Side-chain changes in a minibinder directed at Wound-induced protein 1

The target is Wound-induced protein 1.

Target sequence: MEGEDSEKAKNKTTVTVLYQALTSKDVDVVHFLLAPYLEWWFHGPPTHQHLNRLLTGAPPYDSSFKFIPLSIIAFGSMVLVEGYDDVRSISWVYAWIFTDKIITQVMEYYNTSVTITRLSSLHIRSQLGNCQYVWQSKLSDNKSVPGLVLAL

Starting binder sequence: SKRERLRLVLRNLLGLSDEQIEEVIEALFPDEGGPKTIDVQVDDDVYLNIYKDPDGNIFIFVFEDDEDDEGQFYVVERNADGELTVTPRPRRR

Here is the predicted structure of the unmutated complex.
Amino acid sequence: MEGEDSEKAKNKTTVTVLYQALTSKDVDVVHFLLAPYLEWWFHGPPTHQHLNRLLTGAPPYDSSFKFIPLSIIAFGSMVLVEGYDDVRSISWVYAWIFTDKIITQVMEYYNTSVTITRLSSLHIRSQLGNCQYVWQSKLSDNKSVPGLVLAL
Amino acid sequence: SKRERLRLVLRNLLGLSDEQIEEVIEALFPDEGGPKTIDVQVDDDVYLNIYKDPDGNIFIFVFEDDEDDEGQFYVVERNADGELTVTPRPRRR
Repeated sequence: MEGEDSEKAKNKTTVTVLYQALTSKDVDVVHFLLAPYLEWWFHGPPTHQHLNRLLTGAPPYDSSFKFIPLSIIAFGSMVLVEGYDDVRSISWVYAWIFTDKIITQVMEYYNTSVTITRLSSLHIRSQLGNCQYVWQSKLSDNKSVPGLVLAL
Repeated sequence: SKRERLRLVLRNLLGLSDEQIEEVIEALFPDEGGPKTIDVQVDDDVYLNIYKDPDGNIFIFVFEDDEDDEGQFYVVERNADGELTVTPRPRRR
């Protein structure tokens, strides 16, 4: 219990530093925090592969895009980061997955359409006993992809 | 058990059929075990991305999207000189 809470705090701190580096475009720090072999899932329009272009040194799609997080939540081996770009009306979610204190997998989600996550809070509440944790986006309806993450 | 809880969540919250649930269970719990990531379309516009970590914890990302939108999988490697390379891999073919 104590070691798990300490590990969650360390993972959250690592991701906080990561987003400071992403915001300042300090690619050396970002590379230092990632495993040498990283599994990477991306869901969204190809023009929202902002992280990929930063890490490979390619020109950004839009130099004004910022990786400014609205929330950073750690649970288990995962740290979830949600953000919203007001200028472009783009919501995004990242899941940073740790193995032995190193980020070994990342899952990116950028909004891709006007499709709505329709699960009601009543349905979610009925399943809380089966989940260790339920993360639900704090953004308004129609802005989050994903709007819900369940940990079992 | 986590497997039993997963079945209940897939059925009662996410509305999967028994056939869909068993496909998820088989994909997520192979004989070799270990961590696993799968992507499942459960309705025209509803997708699940499911990750099982090395300790057997299960995370379900629930999202809606256009069914024609393809996700992309990448492998990122750092060479001996410290340079990163990003290699795309197909995910939904």

All structures and binding effects described here are inferred by computation, not measured.

(1) The first candidate, N49D, is computed to be positive for binding relative to the starting sequence. On binder strand 2, Asn49 hydrogen-bonds to target Tyr109. Asp49 keeps that bond, adds one to target His43, and rests against target His43, Met107 and Tyr109. A carboxylate accepts hydrogen bonds at both oxygens, which plausibly suits these neighboring donors. The candidate becomes the parent sequence, the design on which further mutations are made.

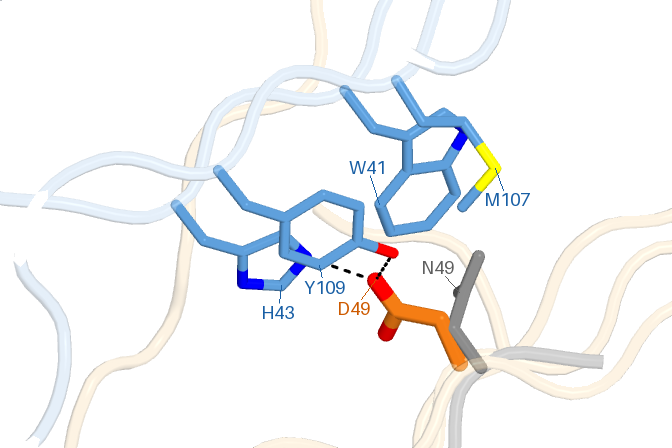
N49D is shown with the old side chain in gray, the new one in orange, and target Trp41, His43, Met107 and Tyr109 in blue. Dashes in these pictures mark polar contacts in a single prediction; the text goes by what most predictions agree on, which may be fewer bonds.

(2) The predicted binding verdict on F61S/L84S is steady, and the parent sequence stands. On binder strand 3, Phe61 covers target Met78, Ala95, Met107, Tyr109, Pro146 and Val149, of which Ser61 reaches only Pro146. On strand 5, Ser84 trades leucine's packing against target His31 and Leu55 for a hydrogen bond to His31. The contacts do not explain why losing so much hydrophobic packing is tolerated.

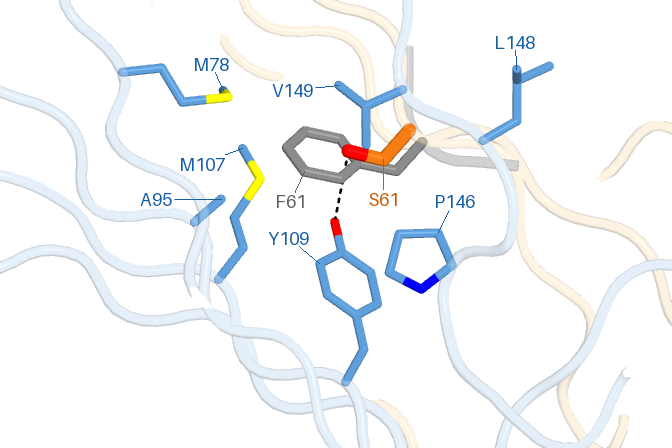
F61S is shown among target Met78, Ala95, Met107, Tyr109, Pro146 and Val149.

(3) The essential point about D49S/R92K is that it greatly weakens the modelled interaction, and it is discarded. In the parent sequence, Asp49 bonds to target His43 and Tyr109, while loop residue Arg92 forms a salt bridge with target Glu39. The candidate cannot be placed reliably on the target, so its contacts are unknown. Serine removes a charge whereas lysine preserves one, but neither mutation is tested alone.

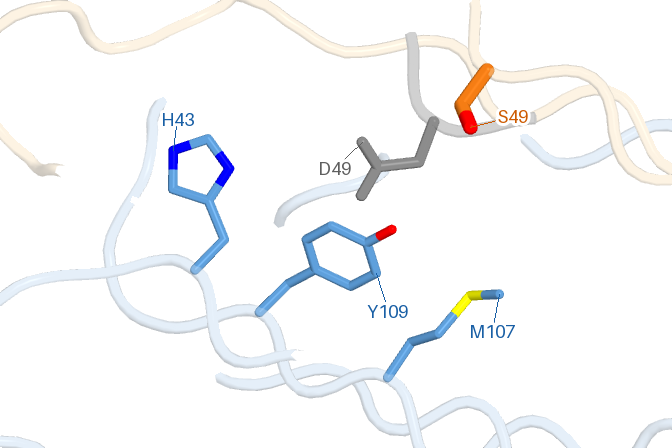
D49S is shown beside target His43, Met107 and Tyr109.

(4) I60R/L84A is predicted to be unfavorable for binding and is not kept. On binder strand 3, Ile60 lies against target Leu150 and pairs with its backbone. Arg60 pairs instead with target Thr117, in a shifted pose where binder helix 1 loses contacts with target Leu119, Asn130 and Leu152. Binder Ala84 only grazes target His31. A long, charged side chain may be ill suited to the nonpolar surface at Leu150, although the alanine could also contribute.

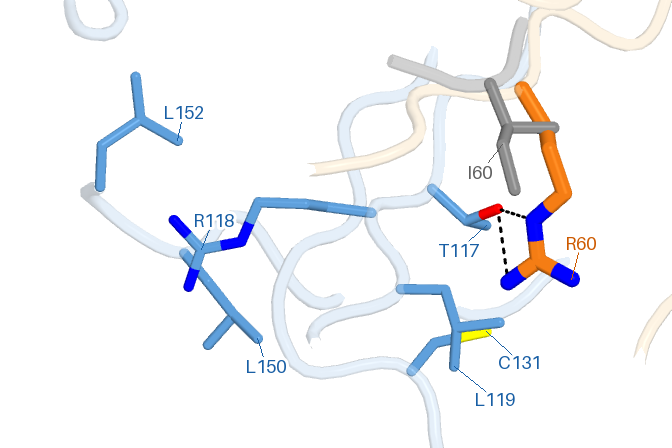
I60R is shown with target Thr117, Arg118, Leu119, Leu150 and Leu152.

(5) Computed against the parent sequence, D49E/E64P is negative for binding and is dropped. Binder Glu49 still bonds to target Tyr109 but loses His43, suggesting that the longer acid fits less well. In the loop after binder strand 3, Glu64 makes backbone-mediated hydrogen bonds with target Thr112, Ser113 and Ile116, whereas Pro64 simply leans on target Thr115 and Val145. Proline lacks an amide hydrogen and restricts the backbone, so either mutation could be responsible.

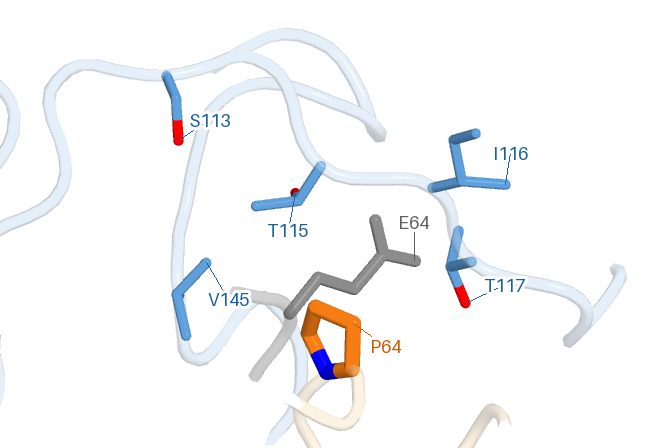
E64P is shown near target Ser113, Thr115, Ile116 and Val145.

(6) For V9Y/T37L, the verdict is that predicted binding is greatly worsened, and the parent sequence is retained. Val9, on binder helix 1, ordinarily touches target Leu152, and Thr37, on strand 1, meets target Trp41 and hydrogen-bonds to Gln105. No dependable pose emerges for the candidate. Both replacements are larger and leucine has no hydroxyl, so crowding or a lost hydrogen bond are possible causes.

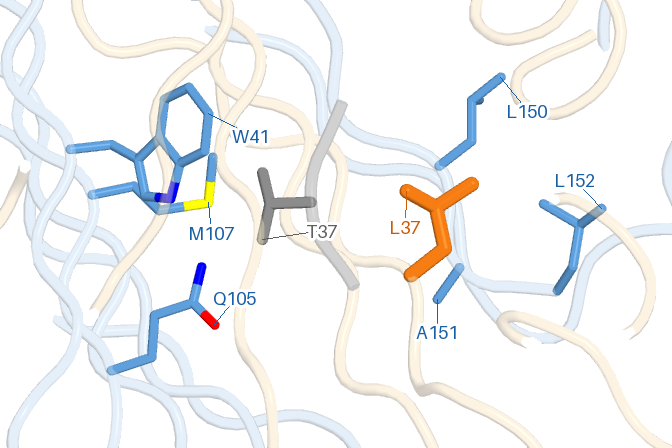
T37L is overlaid on the parent pose, near target Trp41, Gln105 and Met107.

(7) What matters about L13I/D49A is that it is expected to weaken the interaction severely, so it is set aside. On binder helix 1, Leu13 nestles among target Leu119, His123, Ile124, Gln127 and Leu150. Isoleucine branches nearer the backbone and may fit there differently, while binder Ala49 cannot make aspartate's side-chain hydrogen bonds. The modelled complex is too uncertain to show new contacts or to separate these effects.

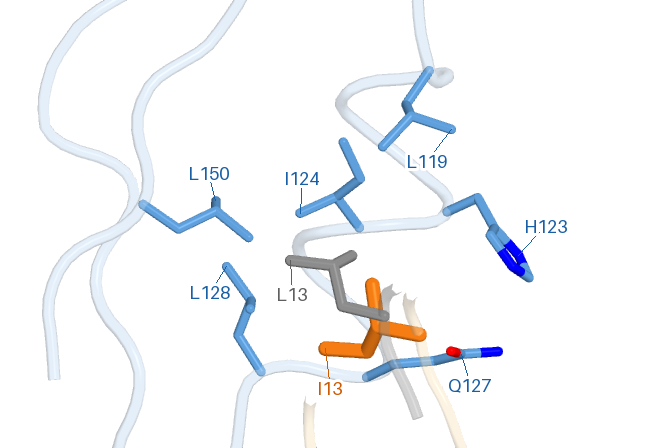
L13I is shown among target Leu119, His123, Ile124, Gln127 and Leu150.

(8) K2R/D53N has essentially no predicted effect on binding and is not carried forward. On binder helix 1, Lys2 skims target Gln132 and Leu152, and Arg2 settles more fully against Leu152. On strand 2, Asn53 preserves the hydrogen bond that Asp53 makes to target Ser77, which suggests that this contact needs no charge.

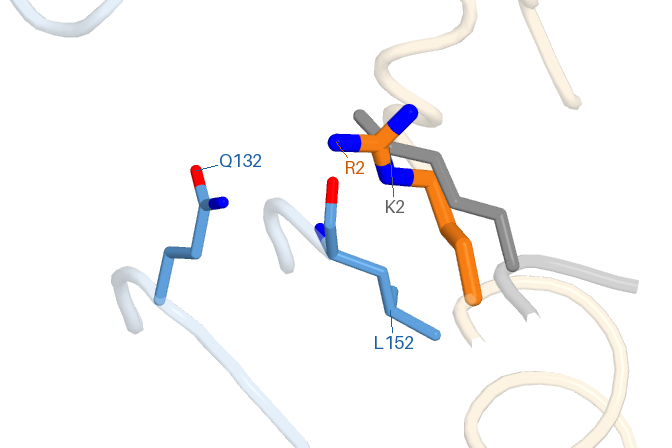
K2R is shown beside target Gln132 and Leu152.

(9) Compared with the parent sequence, L84F is computed to be flat for binding and is not adopted. Binder Phe84 keeps leucine's contact with target His31 but not with Leu55, and the salt bridge from binder Arg92 to target Glu39 disappears. The aromatic ring apparently offers no net advantage, and neither lost contact seems essential.

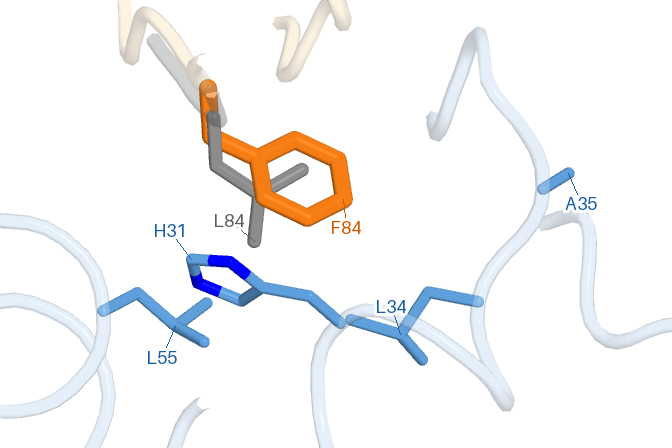
L84F is shown with target His31, Leu34, Ala35 and Leu55.

(10) The verdict on V46L/F61L is improved predicted binding, and it becomes the parent sequence. On binder strand 2, Val46 has no persistent target contact, whereas the longer Leu46 reaches target Arg118. Binder Leu61 covers less of the hydrophobic patch than phenylalanine but retains target Met107, Tyr109 and Val149. Together with the tolerated serine in candidate 2, this implies that the ring is dispensable, although the gain cannot be assigned to either leucine alone.

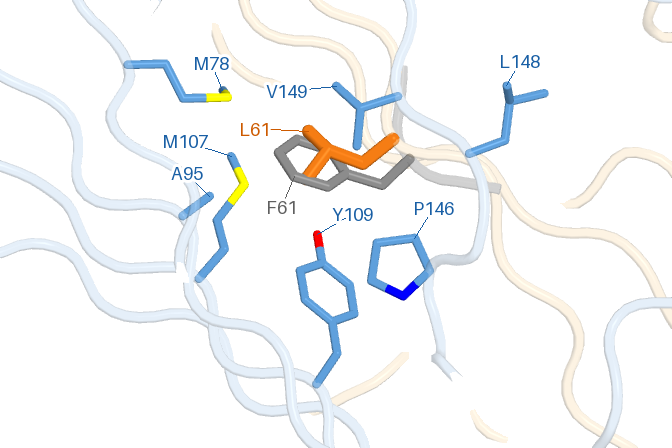
F61L is shown among target Met78, Met107, Tyr109, Pro146 and Val149.

(11) The main finding for L84V is that it leaves the modelled interaction about as it was, so the parent sequence stands. The shorter binder Val84 still touches target His31 but no longer Leu55, and binder Arg78 loses its hydrogen bond to the His31 backbone. Position 84 again appears tolerant of side-chain size.

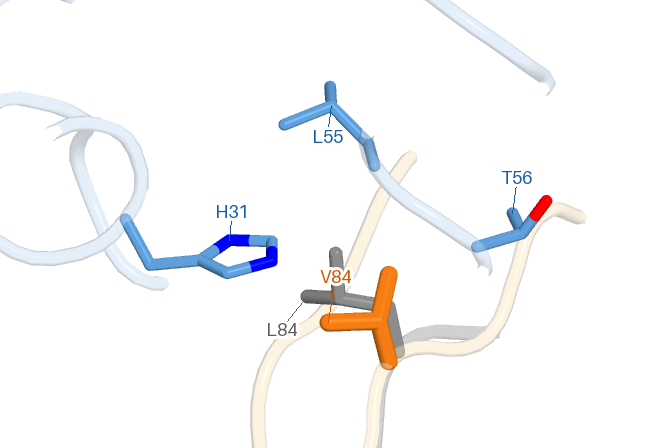
L84V is shown beside target His31, Leu55 and Thr56.

(12) D65P/L84V is predicted to be favorable for binding, and both mutations enter the parent sequence. Binder loop residue Asp65 has no lasting target contact, and Pro65 merely brushes target Asn111, while Val84 again keeps only target His31. Since L84V alone is neutral, the gain points to proline, at least in this pairing. Its direct contacts explain little, but it may stiffen the loop or remove an unhelpful charge. Elsewhere, binder Leu13, Tyr51 and Val86 gain packing with target Leu150, Gln105 and Trp40, respectively.

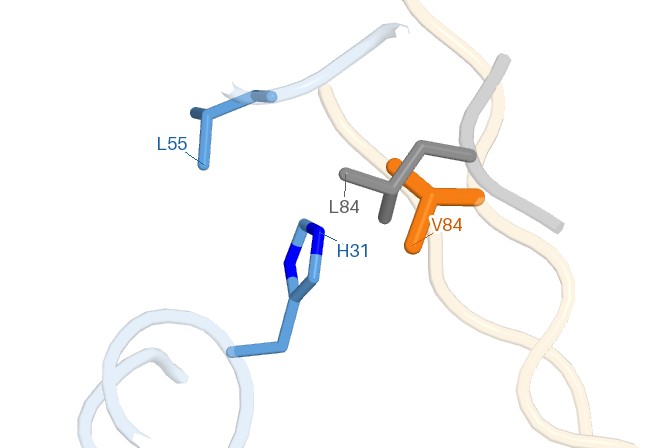
L84V, as part of D65P/L84V, is shown with target His31 and Leu55.

(13) Set against the parent sequence, F73R/V76Y is computed to be positive for binding and is carried forward. Both positions lie on binder strand 4. Phe73 spans target Glu39, Trp40 and Trp41, of which Arg73 keeps only Trp41. Tyr76 preserves valine's backbone pairing with target Leu38 and its packing against Leu38 and Trp40, then extends to target Leu34 and His31, hydrogen-bonding to the latter. A hydroxyl-bearing ring plausibly suits this mixed surface, although its contribution is not isolated.

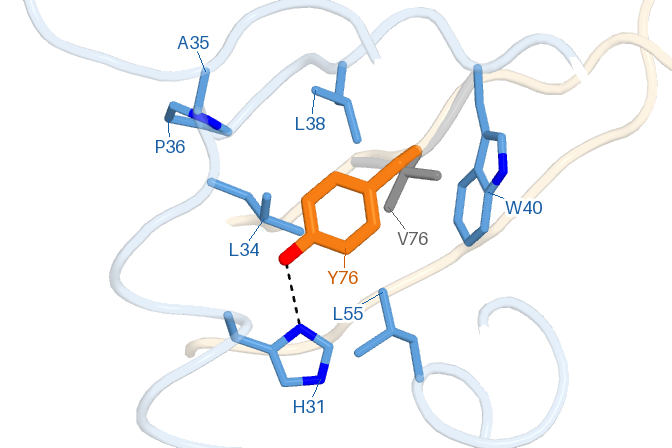
V76Y is shown among target His31, Leu34, Leu38 and Trp40.

(14) With V9I/E77M, the predicted binding verdict is steady, and neither mutation is kept. Binder Ile9 adds target Leu152 to valine's contacts with Asn130 and Cys131. On strand 4, Met77 lies against target Tyr37 just as Glu77 does. Extra hydrophobicity at these positions seems to bring little.

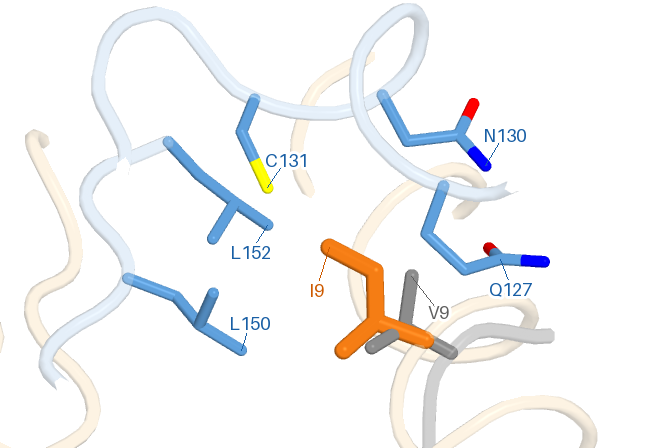
V9I is shown near target Asn130, Cys131 and Leu152.

(15) The point to note about D68W is that it sharply weakens the predicted interaction, and it is rejected. Binder loop residue Asp68 rests on target Pro45, whereas Trp68 sits against target His43. Although some contacts form elsewhere, binder Thr37 loses its packing with target Trp41 and Gln105 and its hydrogen bond to Gln105. The bulky indole probably alters how the binder seats, with consequences beyond the loop.

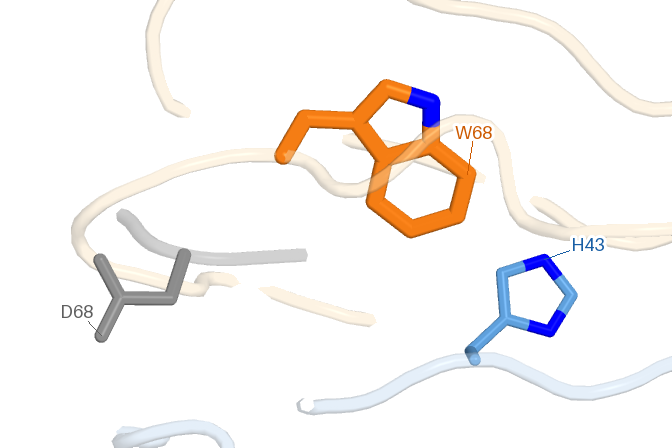
D68W is shown beside target His43, with the parent binder overlaid on the candidate's pose.

(16) D43F/R73F is modelled as unfavorable for binding, leaving the parent sequence in place. On binder strand 1, Asp43 forms a salt bridge with target Arg118, which Phe43 scarcely reaches, and binder Asp45 takes over the pairing. Binder Phe73 regains target Glu39 and Trp40 alongside Trp41, while binder Asp49 loses contact with Trp41. Removing the acid beside a positive charge may be costly, but so may the reversal at position 73.

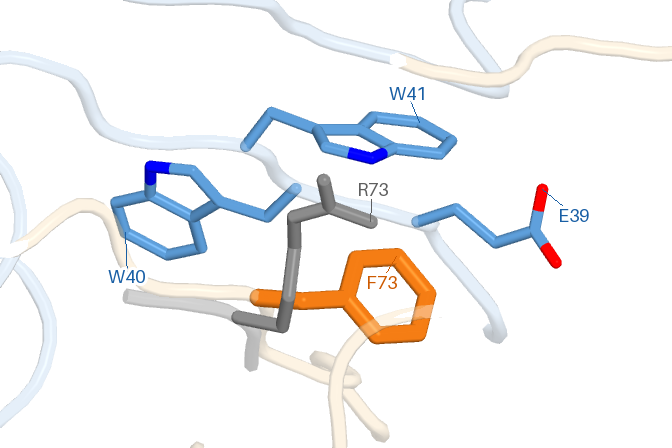
R73F is shown with target Glu39, Trp40 and Trp41.

The best design is candidate 13, which carries V46L/N49D/F61L/D65P/F73R/V76Y/L84V. It is predicted to bind far better than the starting sequence, and its interface is modelled with confidence.

Final binder sequence: SKRERLRLVLRNLLGLSDEQIEEVIEALFPDEGGPKTIDVQVDDDLYLDIYKDPDGNIFILVFEPDEDDEGQRYVYERNADGEVTVTPRPRRR

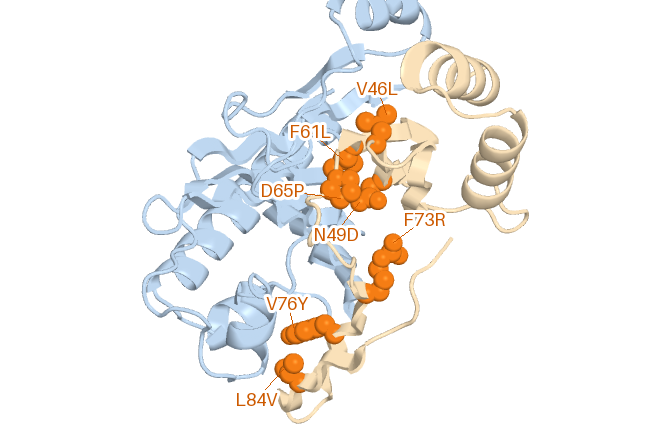
The final complex is shown with the target in pale blue, the binder in pale orange, and side chains that differ from the start as orange spheres.

The predictions favor a binder that pairs its backbone with the target's strands. Binder Ile58, Ile60 and Val62 run along target Gly147 to Leu152, and binder Gln72, Tyr74, Tyr76 and Arg78 along target Pro36 to Phe42. The clearest side-chain preference is for aspartate at binder position 49, bonding to target His43 and Tyr109, followed by proline at loop position 65. Leu46 with Leu61, and Arg73 with Tyr76, are favored as pairs, placing aliphatic groups against target Arg118 and Val149, arginine over target Trp41, and a polar aromatic beside target His31. Binder position 84 accepts varied side chains.

The predictions also support keeping the binder's nonpolar Leu13 and Ile60, its hydrogen-bonding Thr37 and its acidic Asp43, and avoiding tyrosine at position 9 or proline at 64, although this evidence comes from paired mutations. The change most clearly disfavored on its own is a bulky tryptophan at binder position 68.